Designing a minibinder against an anti-sigma factor antagonist

The target is an anti-sigma factor antagonist from Pseudomonadota, or possibly one domain of it.

Target sequence: MNVKLTFKREDRDNQAVLLRVKGDVTIHTSPRLREELKPLFSASMKEVHVALDDVGFMDSSGIATLVEGLQWARMTGGHFVLSGLSENVRDVFELAKLDTVFDIEDSTA

Starting binder sequence: QNKEELEELFFELLNNPDAFVDFAFEIARSYKSKELRILALKIYFEVGEAADNPELREEYRSRFEKRLKEIENEQ

Backbone model:
């Protein structure tokens, strides 16, 4: 049985969008993340923010999908921001030194 | 500041499979645990697989599989 990954998109003023992600991002679910993420990058979009507060686990496929997101942002000239990384997800980012590449914000309490 | 420079370097490496694989392998080898070395390399492998250029994807796969076997064959 595949674990469902769910999303909530919140459009913002100033050509920004927030995508809230809930669940585990794995090789089985990361295609869904890619499907939701790719359309957010357009020439008019200035910021794409992915909130990961409810993501408890992410494997290498999830990380690669987020790097794709950063590539799309670079191609459109937009800003790509991540927030709410759990301890487990942050550990995976740091293992590959990707914490130095992404703009990562902490969750507010 | 330095984050923009690191981002630029990272994506320059992605467009050069030999350089990217060497970079990834160097990072992976910095870890004492064989399991961590393998995991780090697999993260970079998946990044290369996700590249938008299909021609580079096969080059990434071939090079990463070779490096992964090298780590797996270590003591």
């Amino acid at each position: 049985m595949n674990v469902k990954l769910t999303f909530k998109r919140e459009d913002r003023d100033n050509q920004a969008v927030l995508l809230r992600v809930k669940g585990d991002v794995t090789i089985h679910t990361s295609p869904r993340l890619r499907e939701e993420l790719k359309p957010l990058f357009s020439a008019s979009m200035k910021e794409v923010h992915v909130a990961l507060d409810d993501v408890g686990f992410m494997d290498s496929s999830g990380i690669a999908t987020l790097v794709e997101g950063l590539q799309w942002a670079r191609m459109t000239g937009g800003h790509f921001v991540l927030s709410g990384l759990s301890e487990n997800v942050r550990d995976v980012f740091e293992l590959a030194k990707l914490d130095t590449v992404f703009d990562i914000e902490d969750s507010t309490a | 500041q330095n984050k923009e420079e690191l981002e630029e370097l990272f994506f320059e490496l992605l467009n050069n499979p030999d350089a990217f694989v060497d970079f990834a392998f160097e990072i992976a080898r910095s870890y004492k645990s064989k399991e961590l070395r393998i995991l780090a390399l697999k993260i970079y492998f998946e990044v290369g697989e996700a590249a938008d250029n299909p021609e580079l994807r096969e080059e990434y796969r071939s090079r990463f599989e070779k490096r992964l076997k090298e780590i797996e064959n270590e003591q």

Every structure and binding effect described here is a computer prediction, not a measurement.

The first candidate makes the change p.Phe11Leu in the binder's first helix. The starting design cannot be placed reliably on the target, so Phe11 has no known partners. How does the change affect affinity? It probably raises it. Leu11 rests against the target's Leu70, Gln71 and Arg74. A smaller, nonpolar side chain may fit this helical surface more easily than a rigid ring. This candidate becomes the parent, the design on which further changes are made.

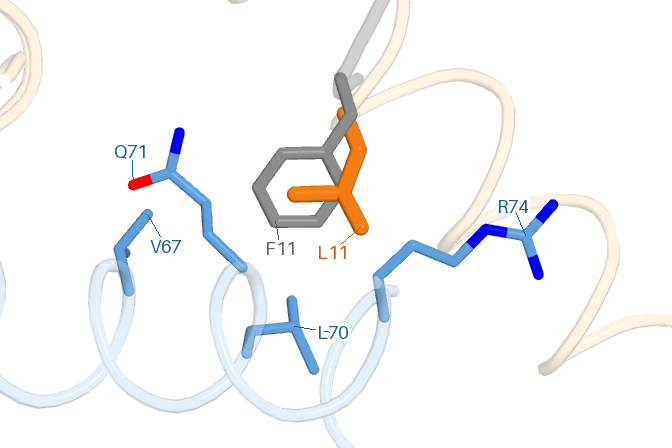
The p.Phe11Leu change beside target Val67, Leu70, Gln71 and Arg74, with the old side chain gray, the new one orange and target residues blue. Here and below, any dashes link polar atoms that lie close in one sampled model; the description keeps to bonds found in a majority of the models.

Binder Phe10 lies against the target's Val67, Leu98 and Val101, while Tyr31, in a binder loop, touches target Leu95 and hydrogen-bonds to its backbone. Is predicted binding better after p.Phe10Ile with p.Tyr31Ser? No, it is far worse, and the binder has no dependable placement. Isoleucine may underfill the nonpolar patch, and serine is probably too short to reach Leu95. Either loss could be responsible.

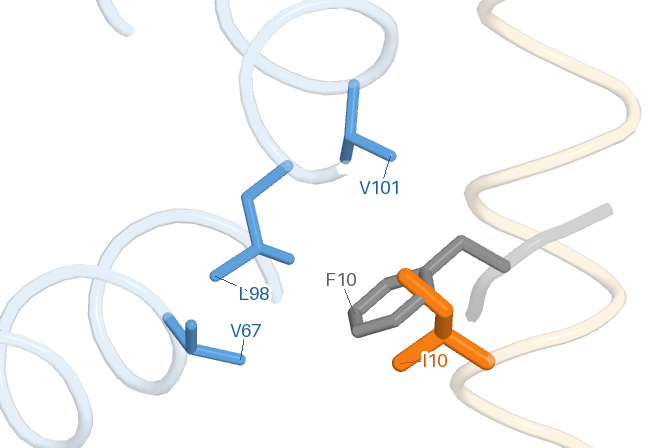
The p.Phe10Ile change with target Val67, Leu98 and Val101.

Is p.Glu7Asp with p.Phe10Tyr likely to harm binding? In the parent's first helix, Glu7 touches target Leu70, and Phe10 covers the same nonpolar patch. Yes, the pair is likely harmful, and the binding position becomes uncertain. Aspartate has less reach than glutamate, and tyrosine may push a hydroxyl among side chains that cannot hydrogen-bond to it.

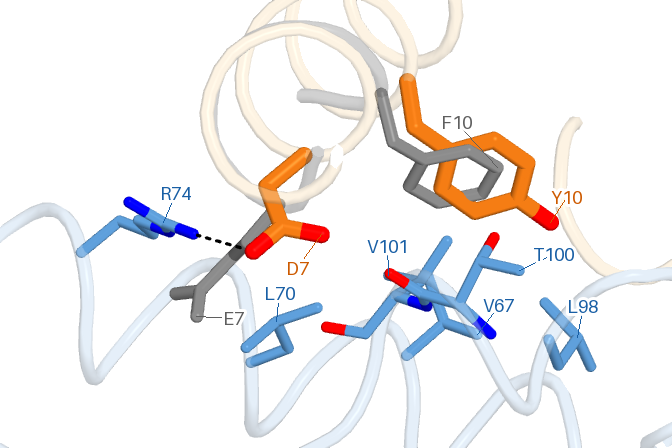
The p.Glu7Asp and p.Phe10Tyr changes near target Val67, Leu70, Leu98 and Val101.

The next candidate combines p.Glu7Tyr, again at the contact with target Leu70, and p.Leu36Ile, where the binder's third helix meets target Leu95. What happens to affinity? It probably falls steeply. No trustworthy complex emerges, so the cause is open. A stiff ring may suit position 7 poorly, or isoleucine, which branches nearer the backbone, may miss Leu95.

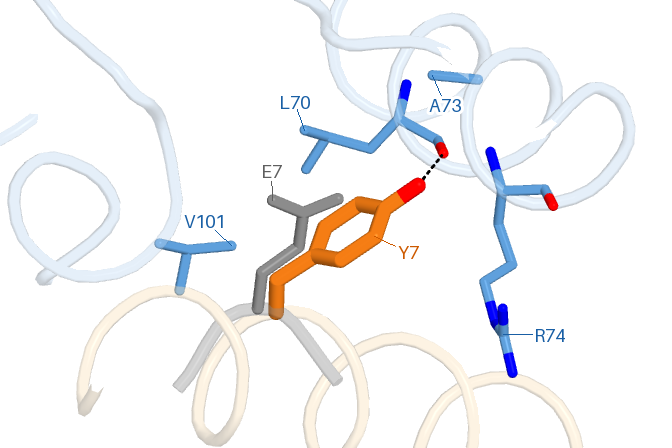
The p.Glu7Tyr change with target Leu70, Ala73, Arg74 and Val101.

Ala50, in the binder's third helix, sits against target Glu68. Is binding better after p.Ala50Phe? No, it is predicted to be worse, with no settled docking position. This change comes alone, so the loss belongs to it. A bulky nonpolar ring may crowd the glutamate while offering its charge no partner.

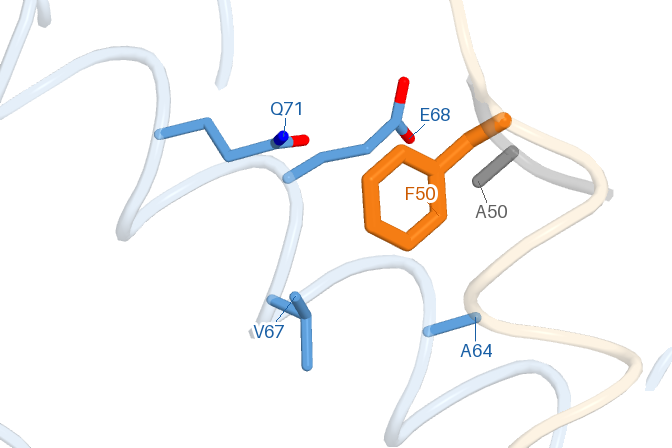
The p.Ala50Phe change with target Ala64, Val67, Glu68 and Gln71.

Near the binder's amino terminus, Lys3 hydrogen-bonds to the backbone of target Asp99 and Phe102, and binder Tyr31 does likewise with target Leu95. Are p.Lys3Ala and p.Tyr31Leu likely to hurt? Yes, together they probably do, and the binder's position is unresolved. Neither new side chain can form a hydrogen bond, so two parts of the interface may lose their anchors at once.

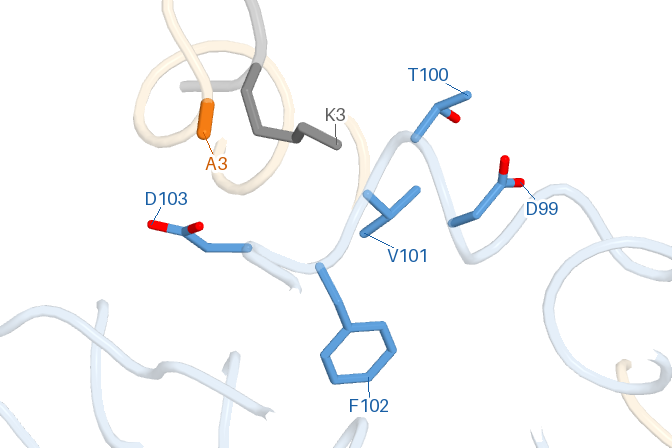
The p.Lys3Ala change beside the target stretch from Asp99 to Asp103.

How does p.Val47Leu with p.Ala50Thr change affinity? Both sites are in the binder's third helix, where Val47 meets target Ala64 and Val67, and Ala50 meets target Glu68. The pair probably lowers it, leaving no reliable model of the complex. Leucine branches farther out than valine and may fit awkwardly, while threonine is less favorable in a helix than alanine. The two effects cannot be separated.

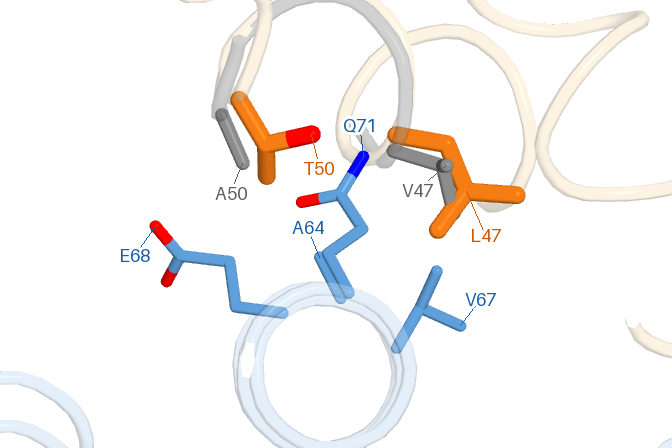
The p.Val47Leu and p.Ala50Thr changes with target Ala64, Val67, Glu68 and Gln71.

Binder Ile43, also in the third helix, nestles against target Ser60 and Ile63. In the following loop, binder Asp52 forms a salt bridge with target Arg34 but lies near the like-charged target Glu68. Does binding improve with p.Ile43Leu and p.Asp52Thr? No, the prediction is worse, and the placement is unclear. Threonine removes the repulsion but also the salt bridge, and leucine may not reproduce isoleucine's fit.

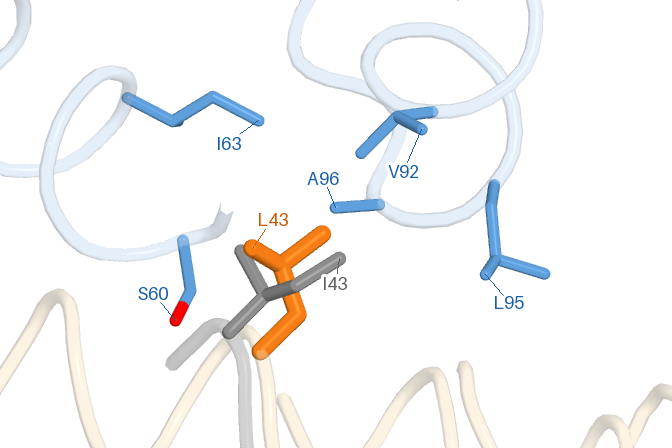
The p.Ile43Leu change with target Ser60, Ile63, Val92, Leu95 and Ala96.

Is it likely to be harmful to pair p.Phe10Leu, facing target Val67, Leu98 and Val101, with p.Ile43Tyr, facing target Ser60 and Ile63? Yes, likely very harmful. The candidate finds no convincing position on the target. Leucine may leave a gap where the ring was, while tyrosine may be too large for the space isoleucine fills.

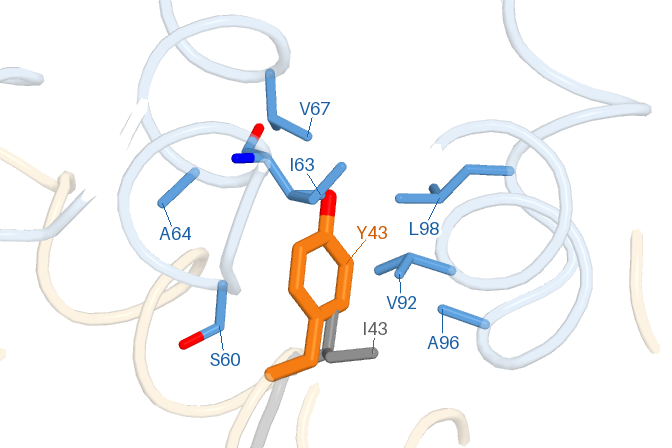
The p.Ile43Tyr change, overlaid on the parent's pose, with target Ser60, Ile63, Ala64 and Val67.

In the binder's third helix, Glu46 touches target Ser60, and Val47 touches target Ala64 and Val67. What do p.Glu46Ala and p.Val47Ile do to affinity? They probably raise it. The new residues keep the same partners, so the contacts alone do not explain the gain. Isoleucine adds a carbon while keeping valine's branching, which may tighten the fit, and alanine favors a helix and removes a charge from the interface. Both changes are carried into the new parent.

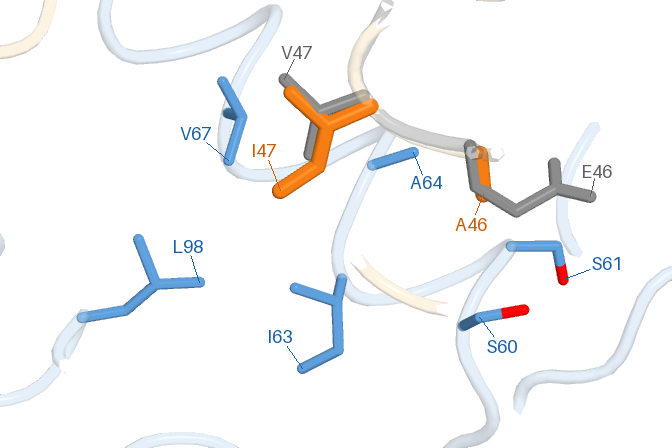
The p.Glu46Ala and p.Val47Ile changes with target Ser60, Ile63, Ala64 and Val67.

In this parent, binder Lys3 hydrogen-bonds to the backbone of target Phe102 and touches target Asp103, while binder Leu14 leans on target Gln71. Is binding better after p.Lys3Asn with p.Leu14Lys? No, it is expected to be much worse, and no firm binding arrangement appears. Asparagine may be too short for lysine's hydrogen bond, and Lys14 puts a charge where a nonpolar contact was.

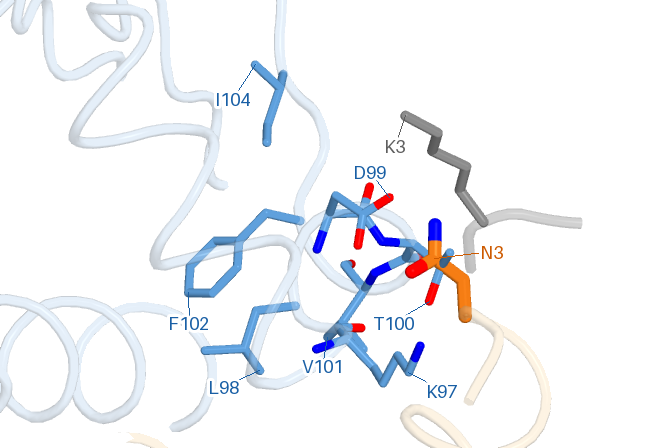
The p.Lys3Asn change, overlaid on the parent's pose, with target Asp99, Thr100, Val101 and Phe102.

Tyr44, in the binder's third helix, touches target Ala96 and hydrogen-bonds to its backbone, whereas binder Ala51, in a loop, has no steady partner. Are p.Tyr44Trp and p.Ala51Ser likely to damage binding? Yes, they probably do. Yet Trp44 keeps both interactions, Ser51 still makes no lasting contact, and binder Phe10 even gains one with target Leu70. The contacts do not account for this loss.

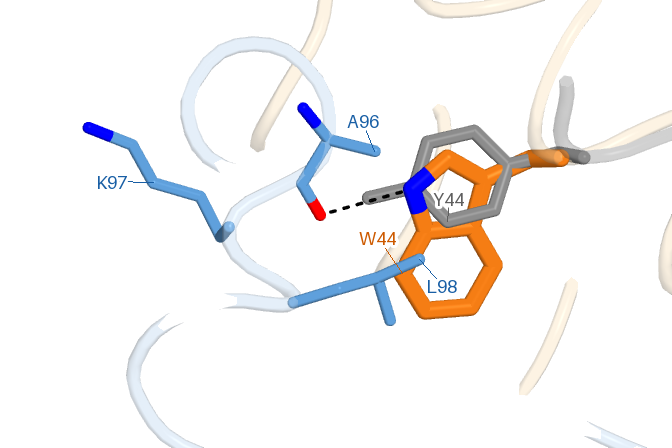
The p.Tyr44Trp change with target Ala96, Lys97 and Leu98.

How does affinity respond to p.Glu7His with p.Ile47Tyr? Binder Glu7 now forms a salt bridge with target Arg74 as well as touching target Leu70, and binder Ile47 sits on target Ala64 and Val67. Affinity probably drops sharply, and the binder can no longer be placed with confidence. Histidine gives up the salt bridge, and tyrosine may be too bulky to lie so close to the target helix.

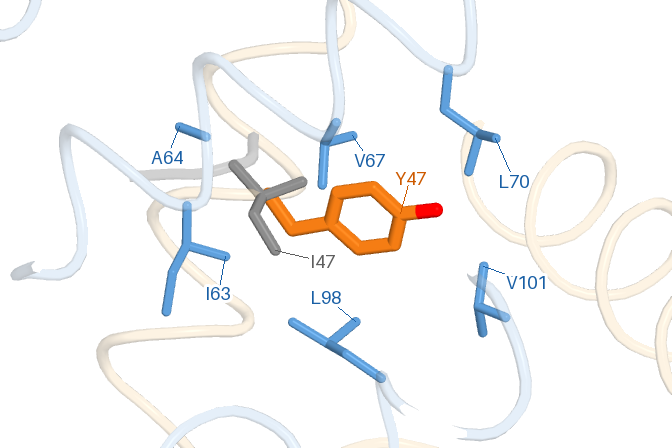
The p.Ile47Tyr change with target Ile63, Ala64, Val67 and Leu98.

Another candidate joins p.Lys3Val, at the contact with target Phe102 and Asp103, to p.Ile47Phe, over target Ala64 and Val67. Does it bind better? No, it is predicted to bind far worse, without a well-defined position. Valine cannot replace lysine's hydrogen bond. Phenylalanine lacks tyrosine's hydroxyl, so if position 47 contributes to both losses, the ring itself is the likelier problem.

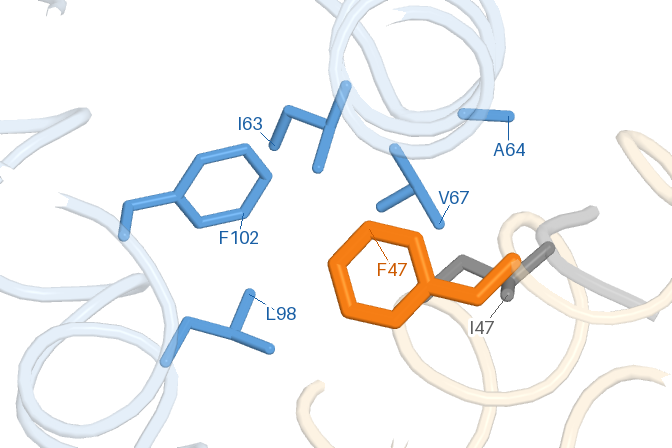
The p.Ile47Phe change with target Ile63, Ala64, Val67, Leu98 and Phe102.

From the binder's first helix, Glu4 only grazes target Arg74, while Glu8 lies along that arginine and forms a salt bridge with it. Is p.Glu4Ser with p.Glu8Asp likely to be harmful? No, it is likely neutral. Ser4 has no steady partner, and Asp8 loses the close packing but keeps the salt bridge, which suggests that charge matters more than length here. The parent stays as it is.

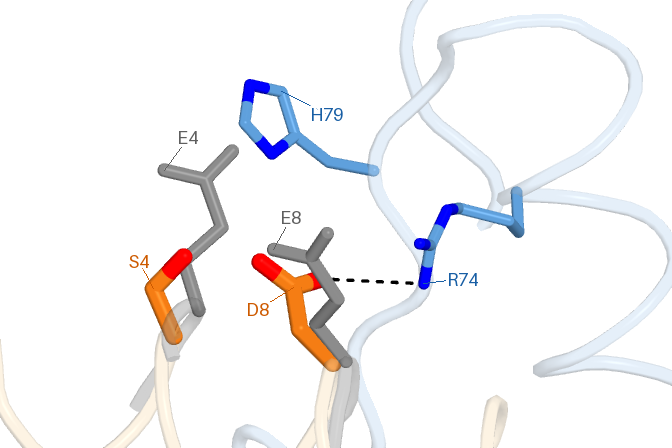
The p.Glu4Ser and p.Glu8Asp changes with target Arg74 and His79.

What is the effect on affinity of p.Glu7Arg with p.Ile27Leu? The first replaces a binder contact with target Leu70 and Arg74, and the second, in the binder's second helix, a contact with target Lys97. They probably raise it. Arg7 switches partners, touching target Val101, hydrogen-bonding to its backbone and forming a salt bridge with target Asp103. Leu27 reaches target Ala96 as well as Lys97.

Nearby, binder Lys3 gains a hydrogen bond to the backbone of target Asp99 and contacts with target Thr100 and Phe102, although binder Leu6 loses its close fit against that threonine. Arginine's length and positive charge seem to suit this stretch in a way that aspartate, tyrosine and histidine could not, but Leu27 may share the credit. This candidate becomes the parent.

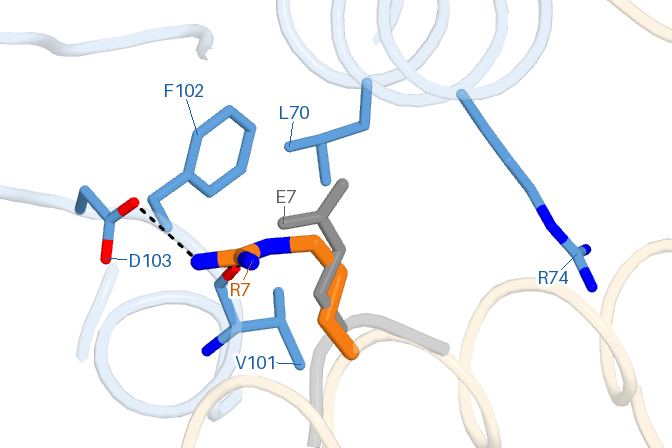
The p.Glu7Arg change with target Leu70, Arg74, Val101, Phe102 and Asp103.

Binder Leu11 rests on target Leu70, Gln71 and Arg74, and binder Ile47 on target Ala64 and Val67. Is binding better after p.Leu11Glu with p.Ile47Asn? No, it is modelled as far worse, with no credible placement. Both changes put polar groups into largely nonpolar contacts, and the nearby Arg74 apparently cannot repay the cost of stripping away their water.

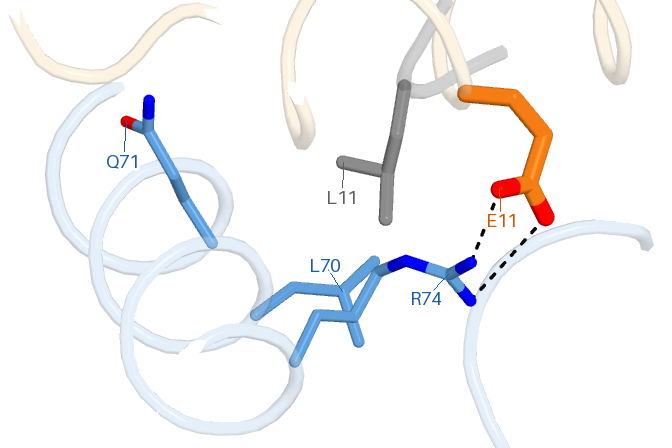
The p.Leu11Glu change with target Leu70, Gln71 and Arg74.

Are p.Ala40Val and p.Ala50Arg likely to harm binding? In the binder's third helix, Ala40 just brushes target Leu95, and Ala50 touches target Glu68. No, they are likely beneficial. Val40 makes fuller contact with Leu95. Arg50 lies along target Ala64 and Glu68, forms a salt bridge with the glutamate, and hydrogen-bonds to target Thr65 and the backbone of target Ser61.

These gains seem to outweigh Arg50's proximity to the like-charged target Arg34. Unlike phenylalanine or threonine, arginine offers Glu68 an opposite charge, although its effect cannot be separated from that of Val40. Both changes pass into the parent.

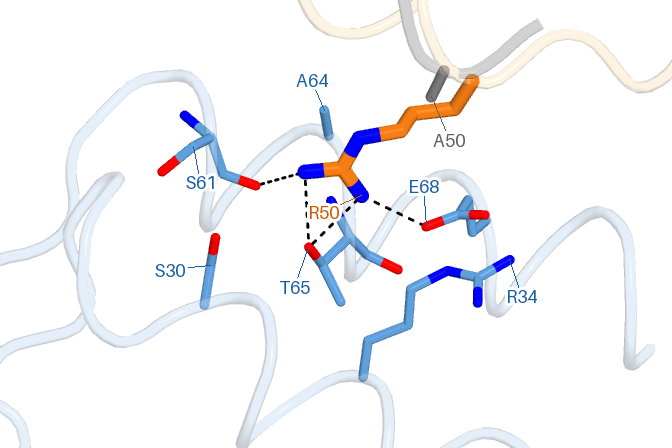
The p.Ala50Arg change with target Arg34, Ser61, Ala64, Thr65 and Glu68.

Binder Leu6 makes only glancing contact with target Thr100 and Val101, as does binder Lys42 with target Ser60. How does p.Leu6Pro with p.Lys42Glu change affinity? It probably lowers it. Pro6 settles against Thr100 and Glu42 still skims Ser60, but binder Lys3 loses its contact with Thr100 and its hydrogen bonds to the backbone of target Asp99 and Phe102. Proline may distort the first helix and displace Lys3, though the charge reversal could also contribute.

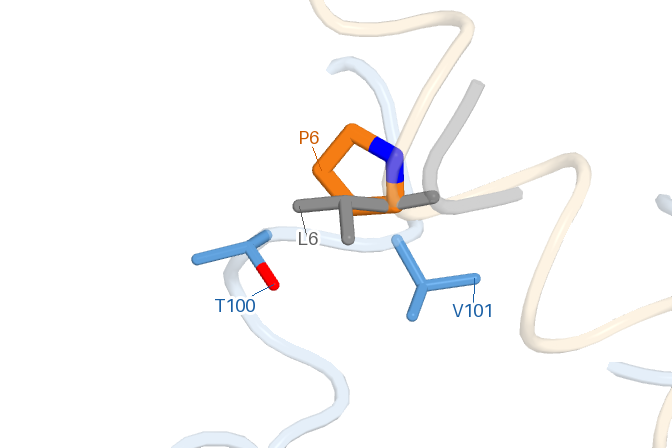
The p.Leu6Pro change with target Thr100 and Val101.

The best design overall is therefore the last parent, carrying p.Glu7Arg, p.Phe11Leu, p.Ile27Leu, p.Ala40Val, p.Glu46Ala, p.Val47Ile and p.Ala50Arg. It is predicted to bind far better than the starting design, and its interface is modelled with confidence.

Final binder sequence: QNKEELRELFLELLNNPDAFVDFAFELARSYKSKELRILVLKIYFAIGERADNPELREEYRSRFEKRLKEIENEQ

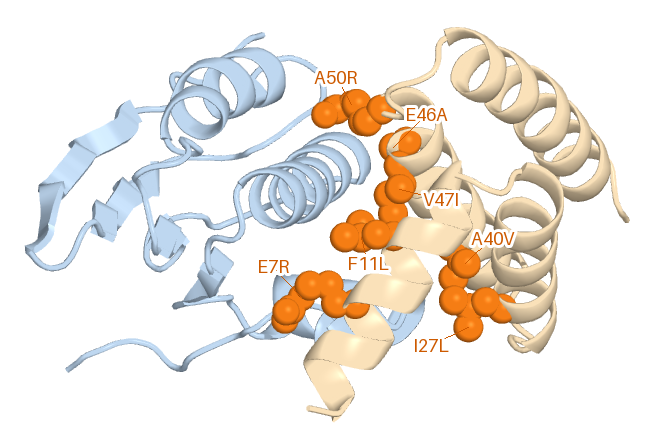
The final complex, with the target pale blue, the binder pale orange and the side chains that differ from the start as orange spheres.

What, then, does this target want from a binder? The predictions favor a closely fitted nonpolar center. Binder Phe10 covers target Leu98 and Val101, Leu11 meets target Leu70, Ile43 meets target Ile63, and Ile47 sits on target Ala64 and Val67. Binder Leu36, Leu39 and Val40 gather around target Leu95, with Leu27 against target Ala96 and Lys97 and a small Ala46 beside target Ser60.

Around that center, they favor long side chains that reach polar partners. Binder Tyr31 and Tyr44 hydrogen-bond to the target backbone at Leu95 and Ala96, and Lys3 and Arg7 grip the target stretch from Asp99 to Asp103. Binder Arg50 pairs with target Glu68, and an acidic residue at binder position 8 pairs with target Arg74.

The predictions argue against rings at binder positions 47 and 50, polar residues at 11 and 47, replacing Phe10 or Ile43, shortening Lys3, removing Tyr31 and putting proline in the first helix. Most of these warnings come from paired changes, so they are less certain than the preference for leucine over phenylalanine at position 11 and for alanine over phenylalanine at position 50.